# Changing a minibinder against an EF-hand domain-containing protein

The target was an EF-hand domain-containing protein from Pentapetalae.

Target sequence: MPIYEHNKVIIDQPLSEEQLKGIFKKHDKNGDGRLSRKELKKAFEELGAWIPDWRAWRGLSNADANGDGFISEEEMNSLVLYAMRFGYTVK

Starting binder: PSKEEIKKILFIIFLTMKKIFEKIRKEIKKLPGEISKRLEKILKKIKELADDILQIIINTTKAIFALNQ

A model of the two together, with the target as the first chain:
């Protein structure tokens, strides 16, 4: 029987909807209540995404209902729901 | 392979998949409106599946690297 050695098990807490929304809103640098693709990429980088471009592309595709290339305040909840699928955590 | 090498491979996969999905979407939009709408919904679900699969690969890779520390 092999002896298994498990040095550490780190149990991270998933970010809440409110915490995720706060992170996305922080990246709205001009304060106009809208997020561009570039701002989305940076938000996903902060969240620790391995491929932020992929997440930004898909997040925008999911949440940008009017197709203007930005995430509006009204679309923010859809973006948050998308991001919650990936289990981002507090570090 | 290193964590950074894996990230580069996944990025290449992303670029390839994005191009393929955009080409498929263009072909779908040429179809009659009702068929086009249904196929776009199916394409969206396939993209969502791809999102989940990517995250499984990422999470599994992270777990493997954590065990090696």
């Amino acid at each position: 029987m092999p002896i298994y050695e498990h040095n550490k098990v780190i149990i991270d807490q998933p970010l809440s909807e409110e915490q995720l929304k706060g992170i996305f809103k922080k990246h709205d640098k001009n304060g106009d209540g809208r997020l561009s693709r570039k701002e989305l990429k940076k938000a996903f980088e902060e969240l620790g995404a391995w491929i932020p471009d992929w997440r930004a592309w898909r997040g925008l595709s999911n949440a940008d209902a009017n197709g203007d290339g930005f995430i509006s305040e009204e679309e923010m909840n859809s973006l948050v729901l998308y991001a919650m699928r990936f289990g981002y955590t507090v570090k | 392979p290193s964590k950074e090498e894996i990230k580069k491979i996944l990025f290449i996969i992303f670029l390839t998949m994005k191009k393929i999905f955009e080409k498929i979407r263009k072909e779908i939009k040429k179809l009659p409106g009702e068929i086009s709408k249904r196929l776009e919904k199916i394409l969206k679900k396939i993209k969502e599946l791809a999102d989940d699969i990517l995250q499984i690969i990422i999470n599994t890779t992270k777990a493997i690297f954590a065990l090696n520390q």

Every structure and outcome here was computed, and none was measured.

## Glutamate in place of Lys18

This mutant was predicted to bind worse than the starting design, the first baseline. Lys18, on the binder's first helix, lay against target Trp57, near the like charge of target Arg37. Glutamate kept the tryptophan contact and formed a salt bridge with target Arg58. However, binder Phe21 came off target Trp57 and binder Asp51 stopped packing against target Tyr82, which may have outweighed the new pairing.

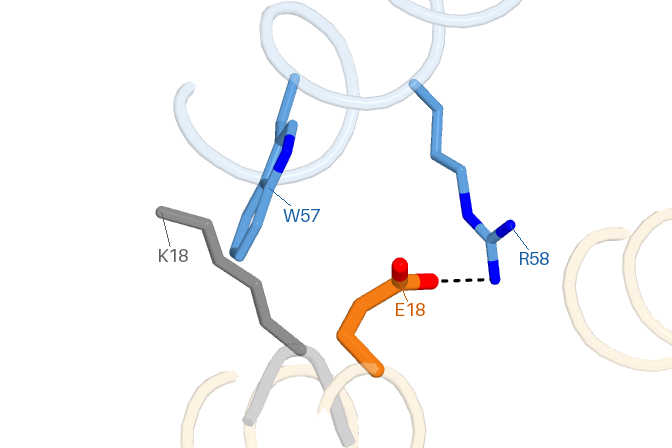
Glutamate in place of Lys18 near target Trp57 and Arg58, with the old side chain gray, the new one orange and target residues blue. Dashes in these pictures mark polar contacts in a single prediction; the text follows the consensus of the predictions, so the two can differ.

## Isoleucine in place of Thr61

Predicted affinity rose, and this mutant became the baseline. Both side chains rested against target Trp50 from the binder's second helix, but isoleucine is larger and nonpolar, which probably suited the indole ring. Elsewhere, binder Lys18 gained a salt bridge to target Asp53, while binder Leu10, Phe11 and Glu48 gave up contacts.

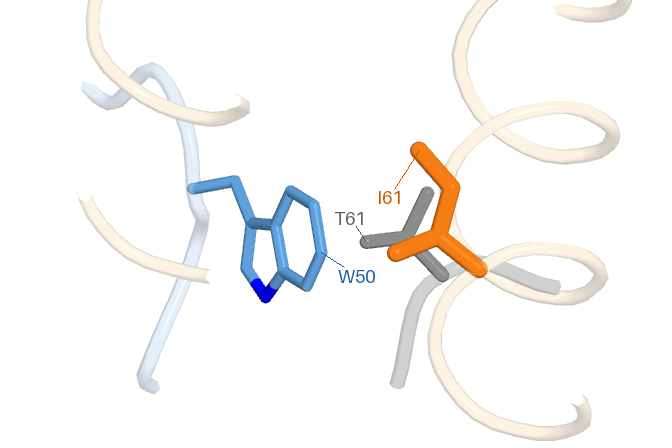
Isoleucine in place of Thr61, beside target Trp50.

## Phenylalanine in place of Leu10, tyrosine in place of Phe14, proline in place of Asp51

The predicted effect was strongly negative, and no reliable complex emerged. Binder Asp51 had hydrogen-bonded to target Trp54 and Tyr82 and paired with target Arg55 and Arg58. Proline removes that chemistry and tends to break helices, making it a plausible culprit, though the two first-helix changes may have contributed.

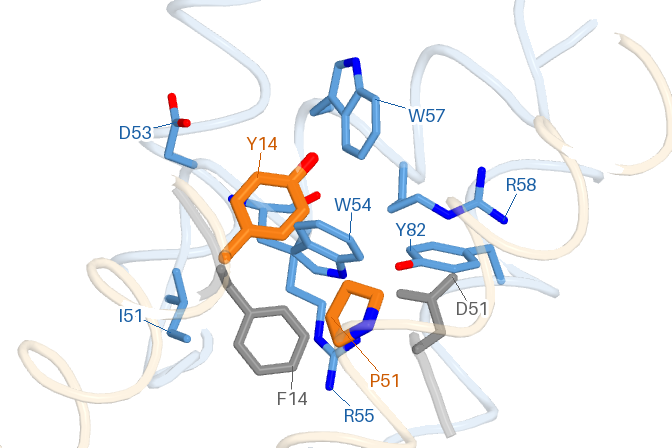
Proline in place of Asp51 and tyrosine in place of Phe14, overlaid on the baseline pose near target Trp54, Arg55, Arg58 and Tyr82.

## Glutamate in place of Lys18, with Ile61 present

On this baseline, predicted affinity fell sharply. Glutamate exchanged lysine's salt bridge to target Asp53 for one to target Arg58, and the binder shifted. Its Met17 and Phe21 left target Trp54, and Phe21 also left target Trp57. Pairing with Arg58 again seemed to come at the expense of hydrophobic packing.

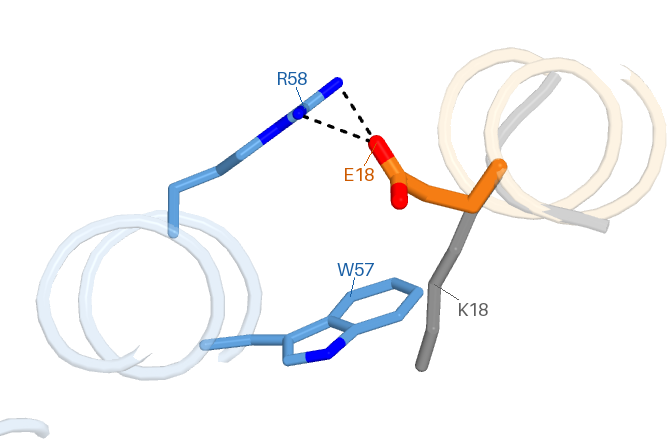
Glutamate in place of Lys18 near target Trp57 and Arg58, with the old binder overlaid on the new pose.

## Phenylalanine in place of Leu10, glutamine in place of Leu15, tryptophan in place of Phe21

Together, these first-helix changes were predicted to be very damaging. Position 10 moved from target Trp50 to Ile51, position 15 still only grazed target Asp53, and the new tryptophan retained contact with target Trp54 and Trp57. Binder Lys18 lost its salt bridge, and binder Glu22 its hydrogen bond to target Trp57. The larger rings may have disturbed their neighbors, but no single change could be blamed.

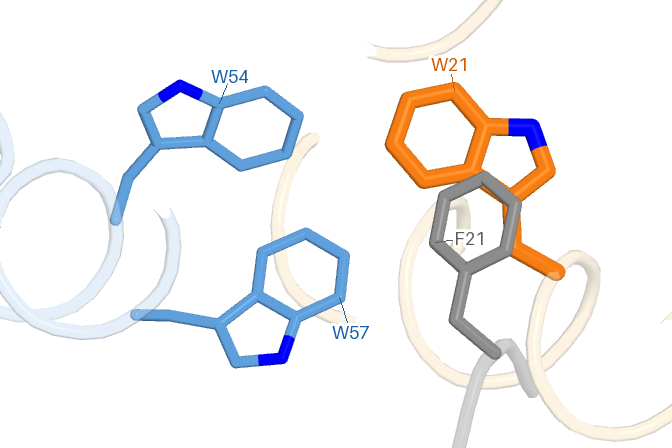
Tryptophan in place of Phe21, beside target Trp54 and Trp57.

## Valine in place of Ile6

The mutant was predicted to bind much worse. Either side chain only brushed target Trp50 from the first helix, so local contacts did not explain the drop. Farther along, binder Lys18 lost its bridge to target Asp53, and both it and binder Phe21 left target Trp54, suggesting an indirect effect.

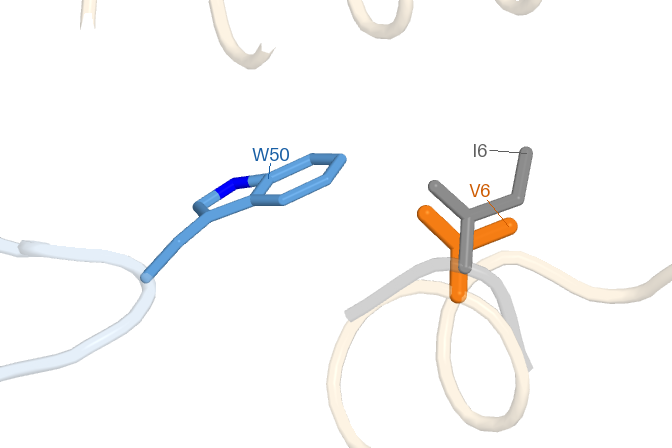
Valine in place of Ile6, near target Trp50.

## Aspartate in place of Lys47

Predicted affinity fell steeply. From the second helix, lysine had lain against target Trp57 and Arg58. The shorter aspartate formed a salt bridge with the arginine but no longer reached the tryptophan, and binder Lys18 and Phe21 lost contacts too. Complementary charge apparently could not make up for these losses.

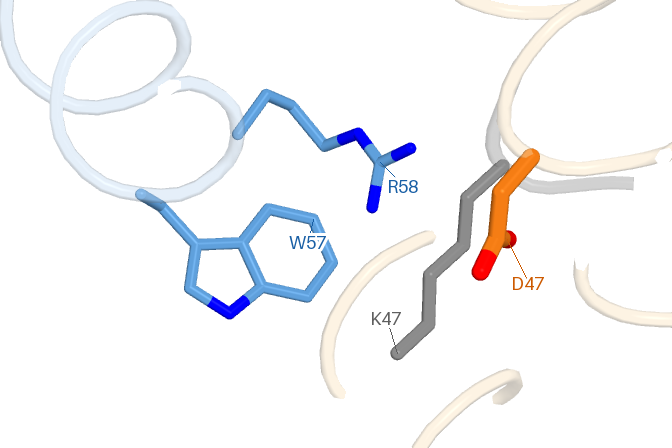
Aspartate in place of Lys47, with target Trp57 and Arg58.

## Methionine in place of Leu10, leucine in place of Phe14, proline in place of Leu54

This combination was predicted to be severely damaging, and the binder could not be placed with confidence. The original side chains had together covered target Trp50, Ile51, Trp54 and Arg55. Proline may have distorted the second helix, though its effect could not be separated from the changes on the first.

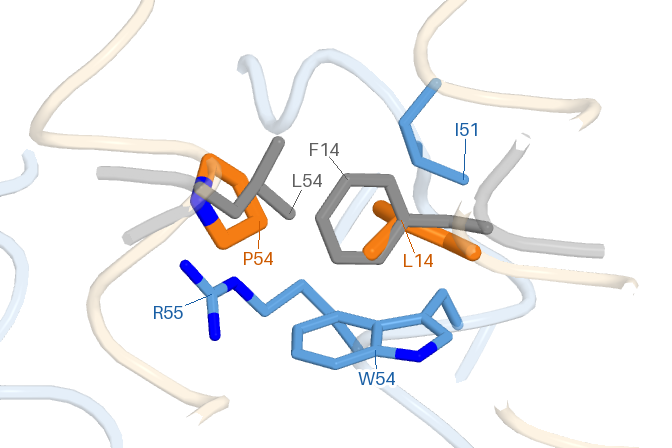
Proline in place of Leu54 and leucine in place of Phe14, with target Ile51, Trp54 and Arg55.

## Leucine in place of Phe14, arginine in place of Lys44, alanine in place of Asp51

Binding was predicted to be far worse, with no trustworthy pose. Binder Lys44 had been peripheral, hardly reaching target Arg58 and Asn62. The likelier causes were the removal of binder Asp51's polar network and of the Phe14 ring that had met target Ile51 and Trp54.

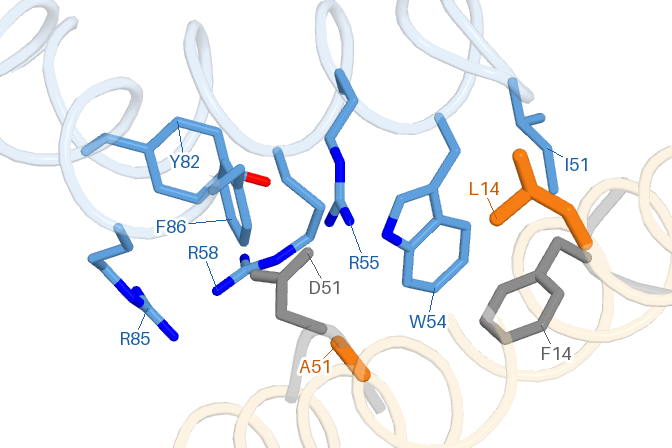
Alanine in place of Asp51 and leucine in place of Phe14, overlaid on the baseline pose near target Ile51, Trp54, Arg55 and Arg58.

## Glutamate in place of Asp51

The change had a large negative predicted effect. Glutamate preserved the salt bridges to target Arg55 and Arg58 and the hydrogen bond to target Tyr82, but lost the one to target Trp54. Binder Lys18 and Phe21 also came off that tryptophan. With charge unchanged, the extra methylene suggested that this site depended on precise reach.

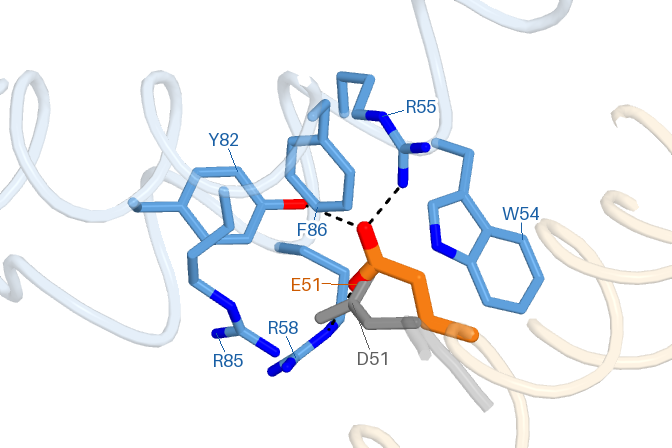
Glutamate in place of Asp51, among target Trp54, Arg55, Arg58 and Tyr82.

## Tyrosine in place of Phe14, glutamine in place of Lys18, arginine in place of Glu48

Predicted affinity fell. Tyrosine hydrogen-bonded to target Arg37 and made broader contact, but neutral glutamine gave up the bridge to target Asp53 and the contact with target Trp54. On the second helix, arginine brought a like charge against target Arg85. Any of the three could have contributed.

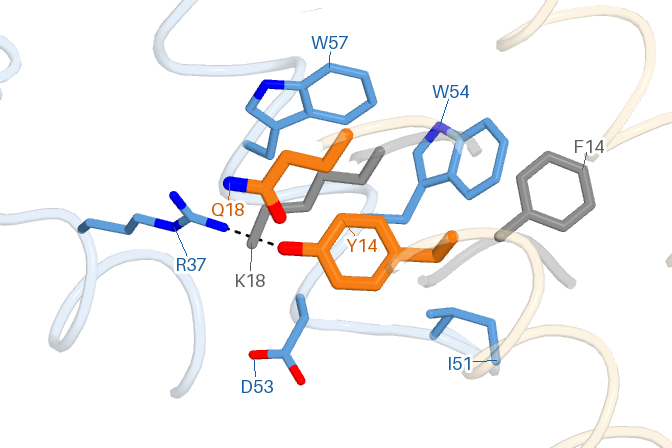
Tyrosine in place of Phe14 and glutamine in place of Lys18, near target Arg37, Asp53, Trp54 and Trp57.

## Tyrosine in place of Phe14

Alone, this change was also predicted to be damaging. Tyrosine kept phenylalanine's contacts with target Ile51 and Trp54 and added target Asp53 and Trp57. Meanwhile binder Lys18 lost its bridge and, along with binder Phe21, left target Trp54. Accommodating the hydroxyl may have cost the neighbors more than it offered.

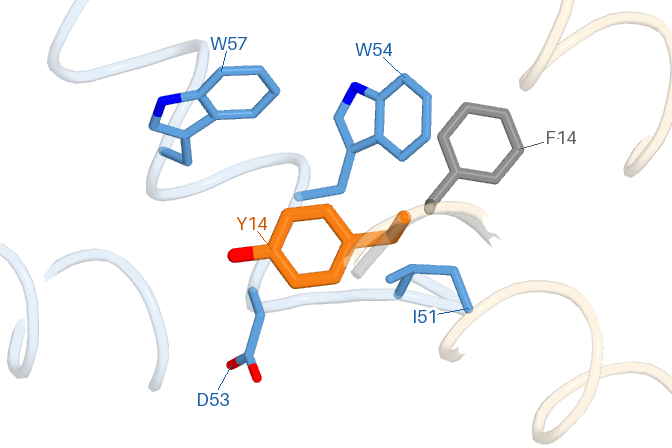
Tyrosine in place of Phe14, with target Ile51, Asp53, Trp54 and Trp57.

## Arginine in place of Ala50, tryptophan in place of Asp51, valine in place of Lys62

These second-helix changes were predicted to be highly damaging and left the pose uncertain. Binder Ala50 had sat against target Trp54, and binder Lys62 against target Trp50. Bulky residues at 50 and 51 plausibly crowded the interface while erasing the aspartate's salt bridges, although no change was isolated.

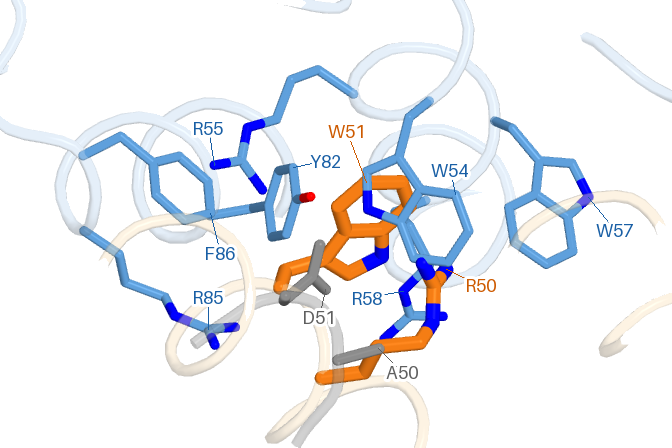
Tryptophan in place of Asp51 and arginine in place of Ala50, overlaid on the baseline pose near target Trp54, Arg55, Arg58 and Tyr82.

## Asparagine in place of Lys18

The predicted effect was negative. Asparagine still touched target Trp57 but lost lysine's bridge to target Asp53 and its contact with target Trp54, probably because it is short and neutral. Binder Glu22 also let go of target Trp57.

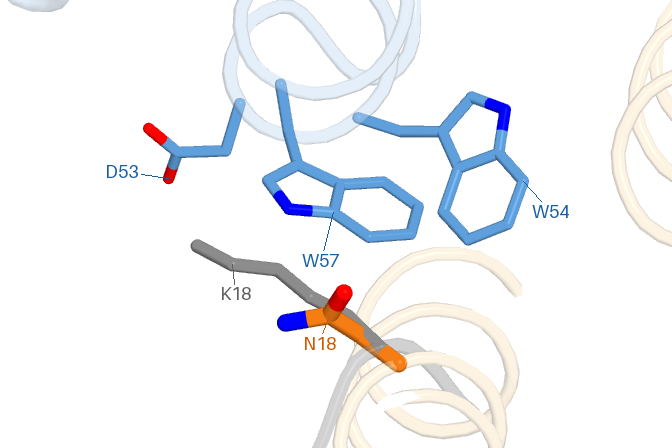
Asparagine in place of Lys18, near target Asp53, Trp54 and Trp57.

## Valine in place of Met17, tyrosine in place of Lys47, valine in place of Ile61

This mutant was predicted to bind worse. Each position kept its target partners: Trp54 for 17, Trp57 and Arg58 for 47, and Trp50 for 61. Binder Phe21 slipped off target Trp54, and the smaller valines may have packed less fully, but the contacts offered little further explanation.

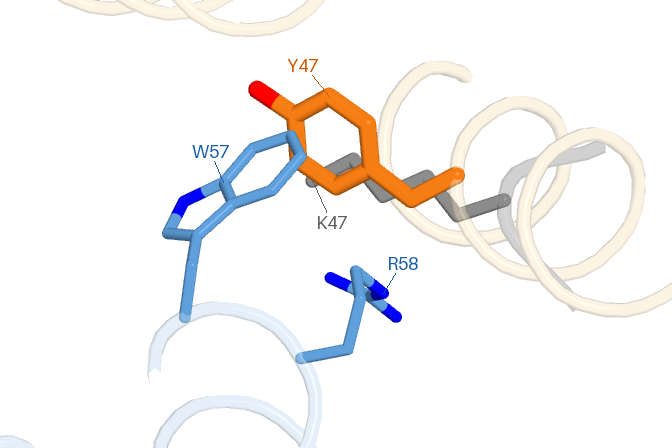
Tyrosine in place of Lys47, beside target Trp57 and Arg58.

## Tyrosine in place of Gln55

The change was predicted to be tolerated, with no clear gain, so it was not kept. This second-helix position lost its hydrogen bond to target Arg55 but stayed against target Phe86. Contact between the aromatic rings may have offset the missing bond.

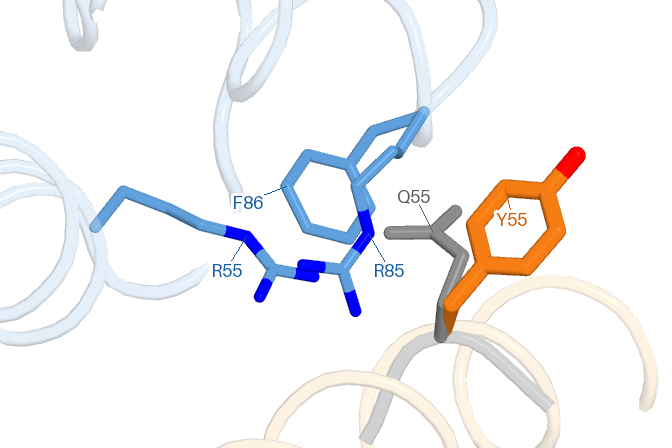
Tyrosine in place of Gln55, with target Arg55, Arg85 and Phe86.

## Aspartate in place of Leu54

A large fall in predicted affinity followed. Leucine had nestled among target Ile51, Trp54 and Arg55. Aspartate instead hydrogen-bonded to the tryptophan and paired with the arginine, while binder Asp51 lost its own bond to that tryptophan. The new polar contacts probably could not repay the lost packing and the cost of burying a charge.

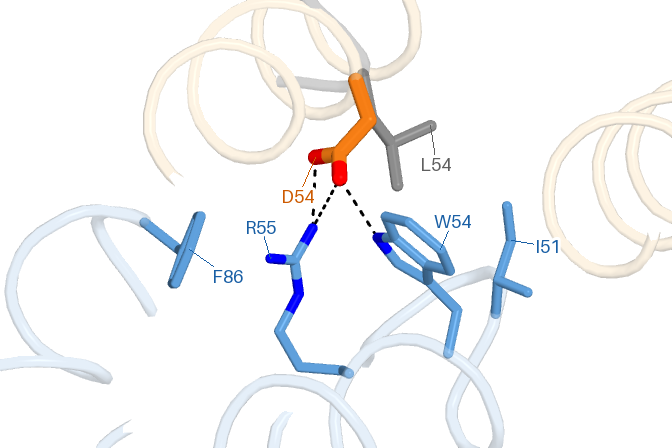
Aspartate in place of Leu54, among target Ile51, Trp54, Arg55 and Phe86.

## Phenylalanine in place of Lys47

This change was predicted to be strongly damaging. Like lysine, the ring lay against target Trp57 and Arg58, so its own contacts gave no explanation. The cost may have arisen on the first helix, where binder Lys18 lost its bridge and both it and Phe21 left target Trp54.

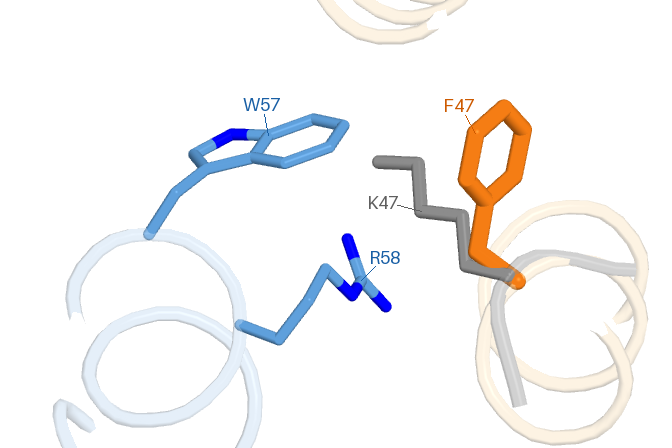
Phenylalanine in place of Lys47, beside target Trp57 and Arg58.

## Lysine in place of Phe11, glutamate in place of Lys18, tyrosine in place of Glu48

The trio was predicted to be advantageous and joined Ile61 in the baseline. Lysine settled against target Ile51, which phenylalanine had only skimmed. Tyrosine likewise made fuller contact with target Arg85, adding a hydrogen bond involving the backbone. Binder Leu15 also gained contacts with target Ile51, Asp53 and Trp54.

Glutamate at 18 now paired with target Arg37 and stayed against target Trp54 and Trp57, despite the like charge of target Asp53 nearby. Alone, it had twice paired with target Arg58 and lowered predicted affinity. Its companions may have favored the different arrangement, but the gain could only be assigned to the set.

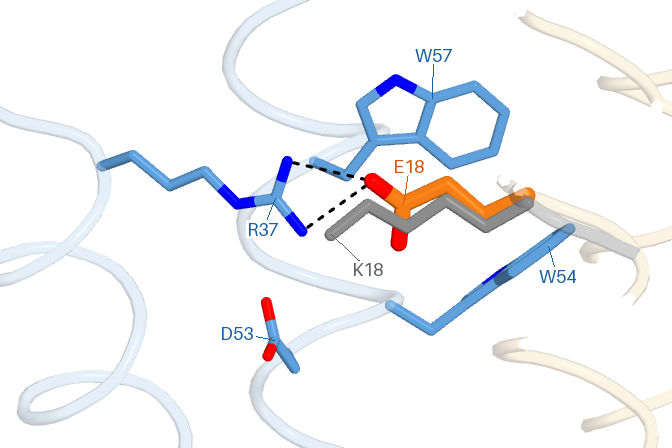
Glutamate in place of Lys18, with target Arg37, Asp53, Trp54 and Trp57.

## The final design

The best design carried lysine in place of Phe11, glutamate in place of Lys18, tyrosine in place of Glu48 and isoleucine in place of Thr61. It was predicted to bind far better than the start, with a confidently modelled interface.

Final binder: PSKEEIKKILKIIFLTMEKIFEKIRKEIKKLPGEISKRLEKILKKIKYLADDILQIIINTIKAIFALNQ

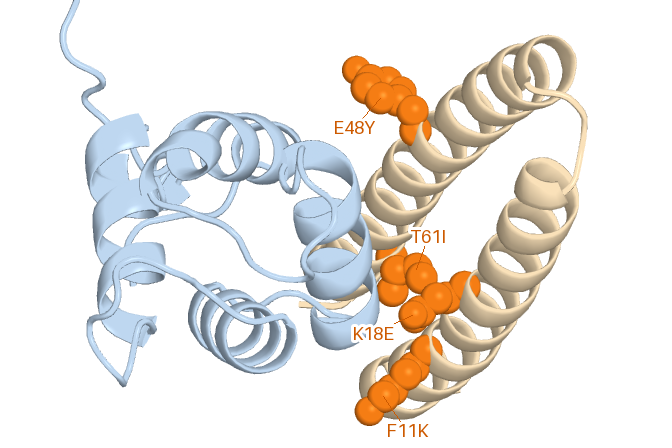
The final complex, with the target pale blue, the binder pale orange and side chains that differ from the start as orange spheres.

## What this target wants from a binder

The predictions favored hydrophobic cover for the target's tryptophans. Binder Phe14, Met17, Phe21, Ala50 and Leu54 surrounded target Trp54, with Phe21 also reaching target Trp57. Binder Leu10, Ile58 and Ile61 met target Trp50, where isoleucine outperformed threonine at 61.

They also favored a short acid at binder position 51. In the final model, that aspartate paired with target Arg55, Arg58 and Arg85 and hydrogen-bonded to target Trp54 and Tyr82, while binder Asp52 and Tyr48 also engaged target Arg85. Lysine was preferred at binder position 47, and position 55 accepted glutamine or tyrosine. Position 18 did best with a long, charged residue that found a partner while touching target Trp54 and Trp57: lysine, or glutamate alongside binder Lys11 and Tyr48.

The predictions argued against replacing binder Asp51, putting an acid at 54, adding a hydroxyl at 14 or shortening Ile6, and against combinations containing a helical proline. New salt bridges were not favored when they came with lost tryptophan packing.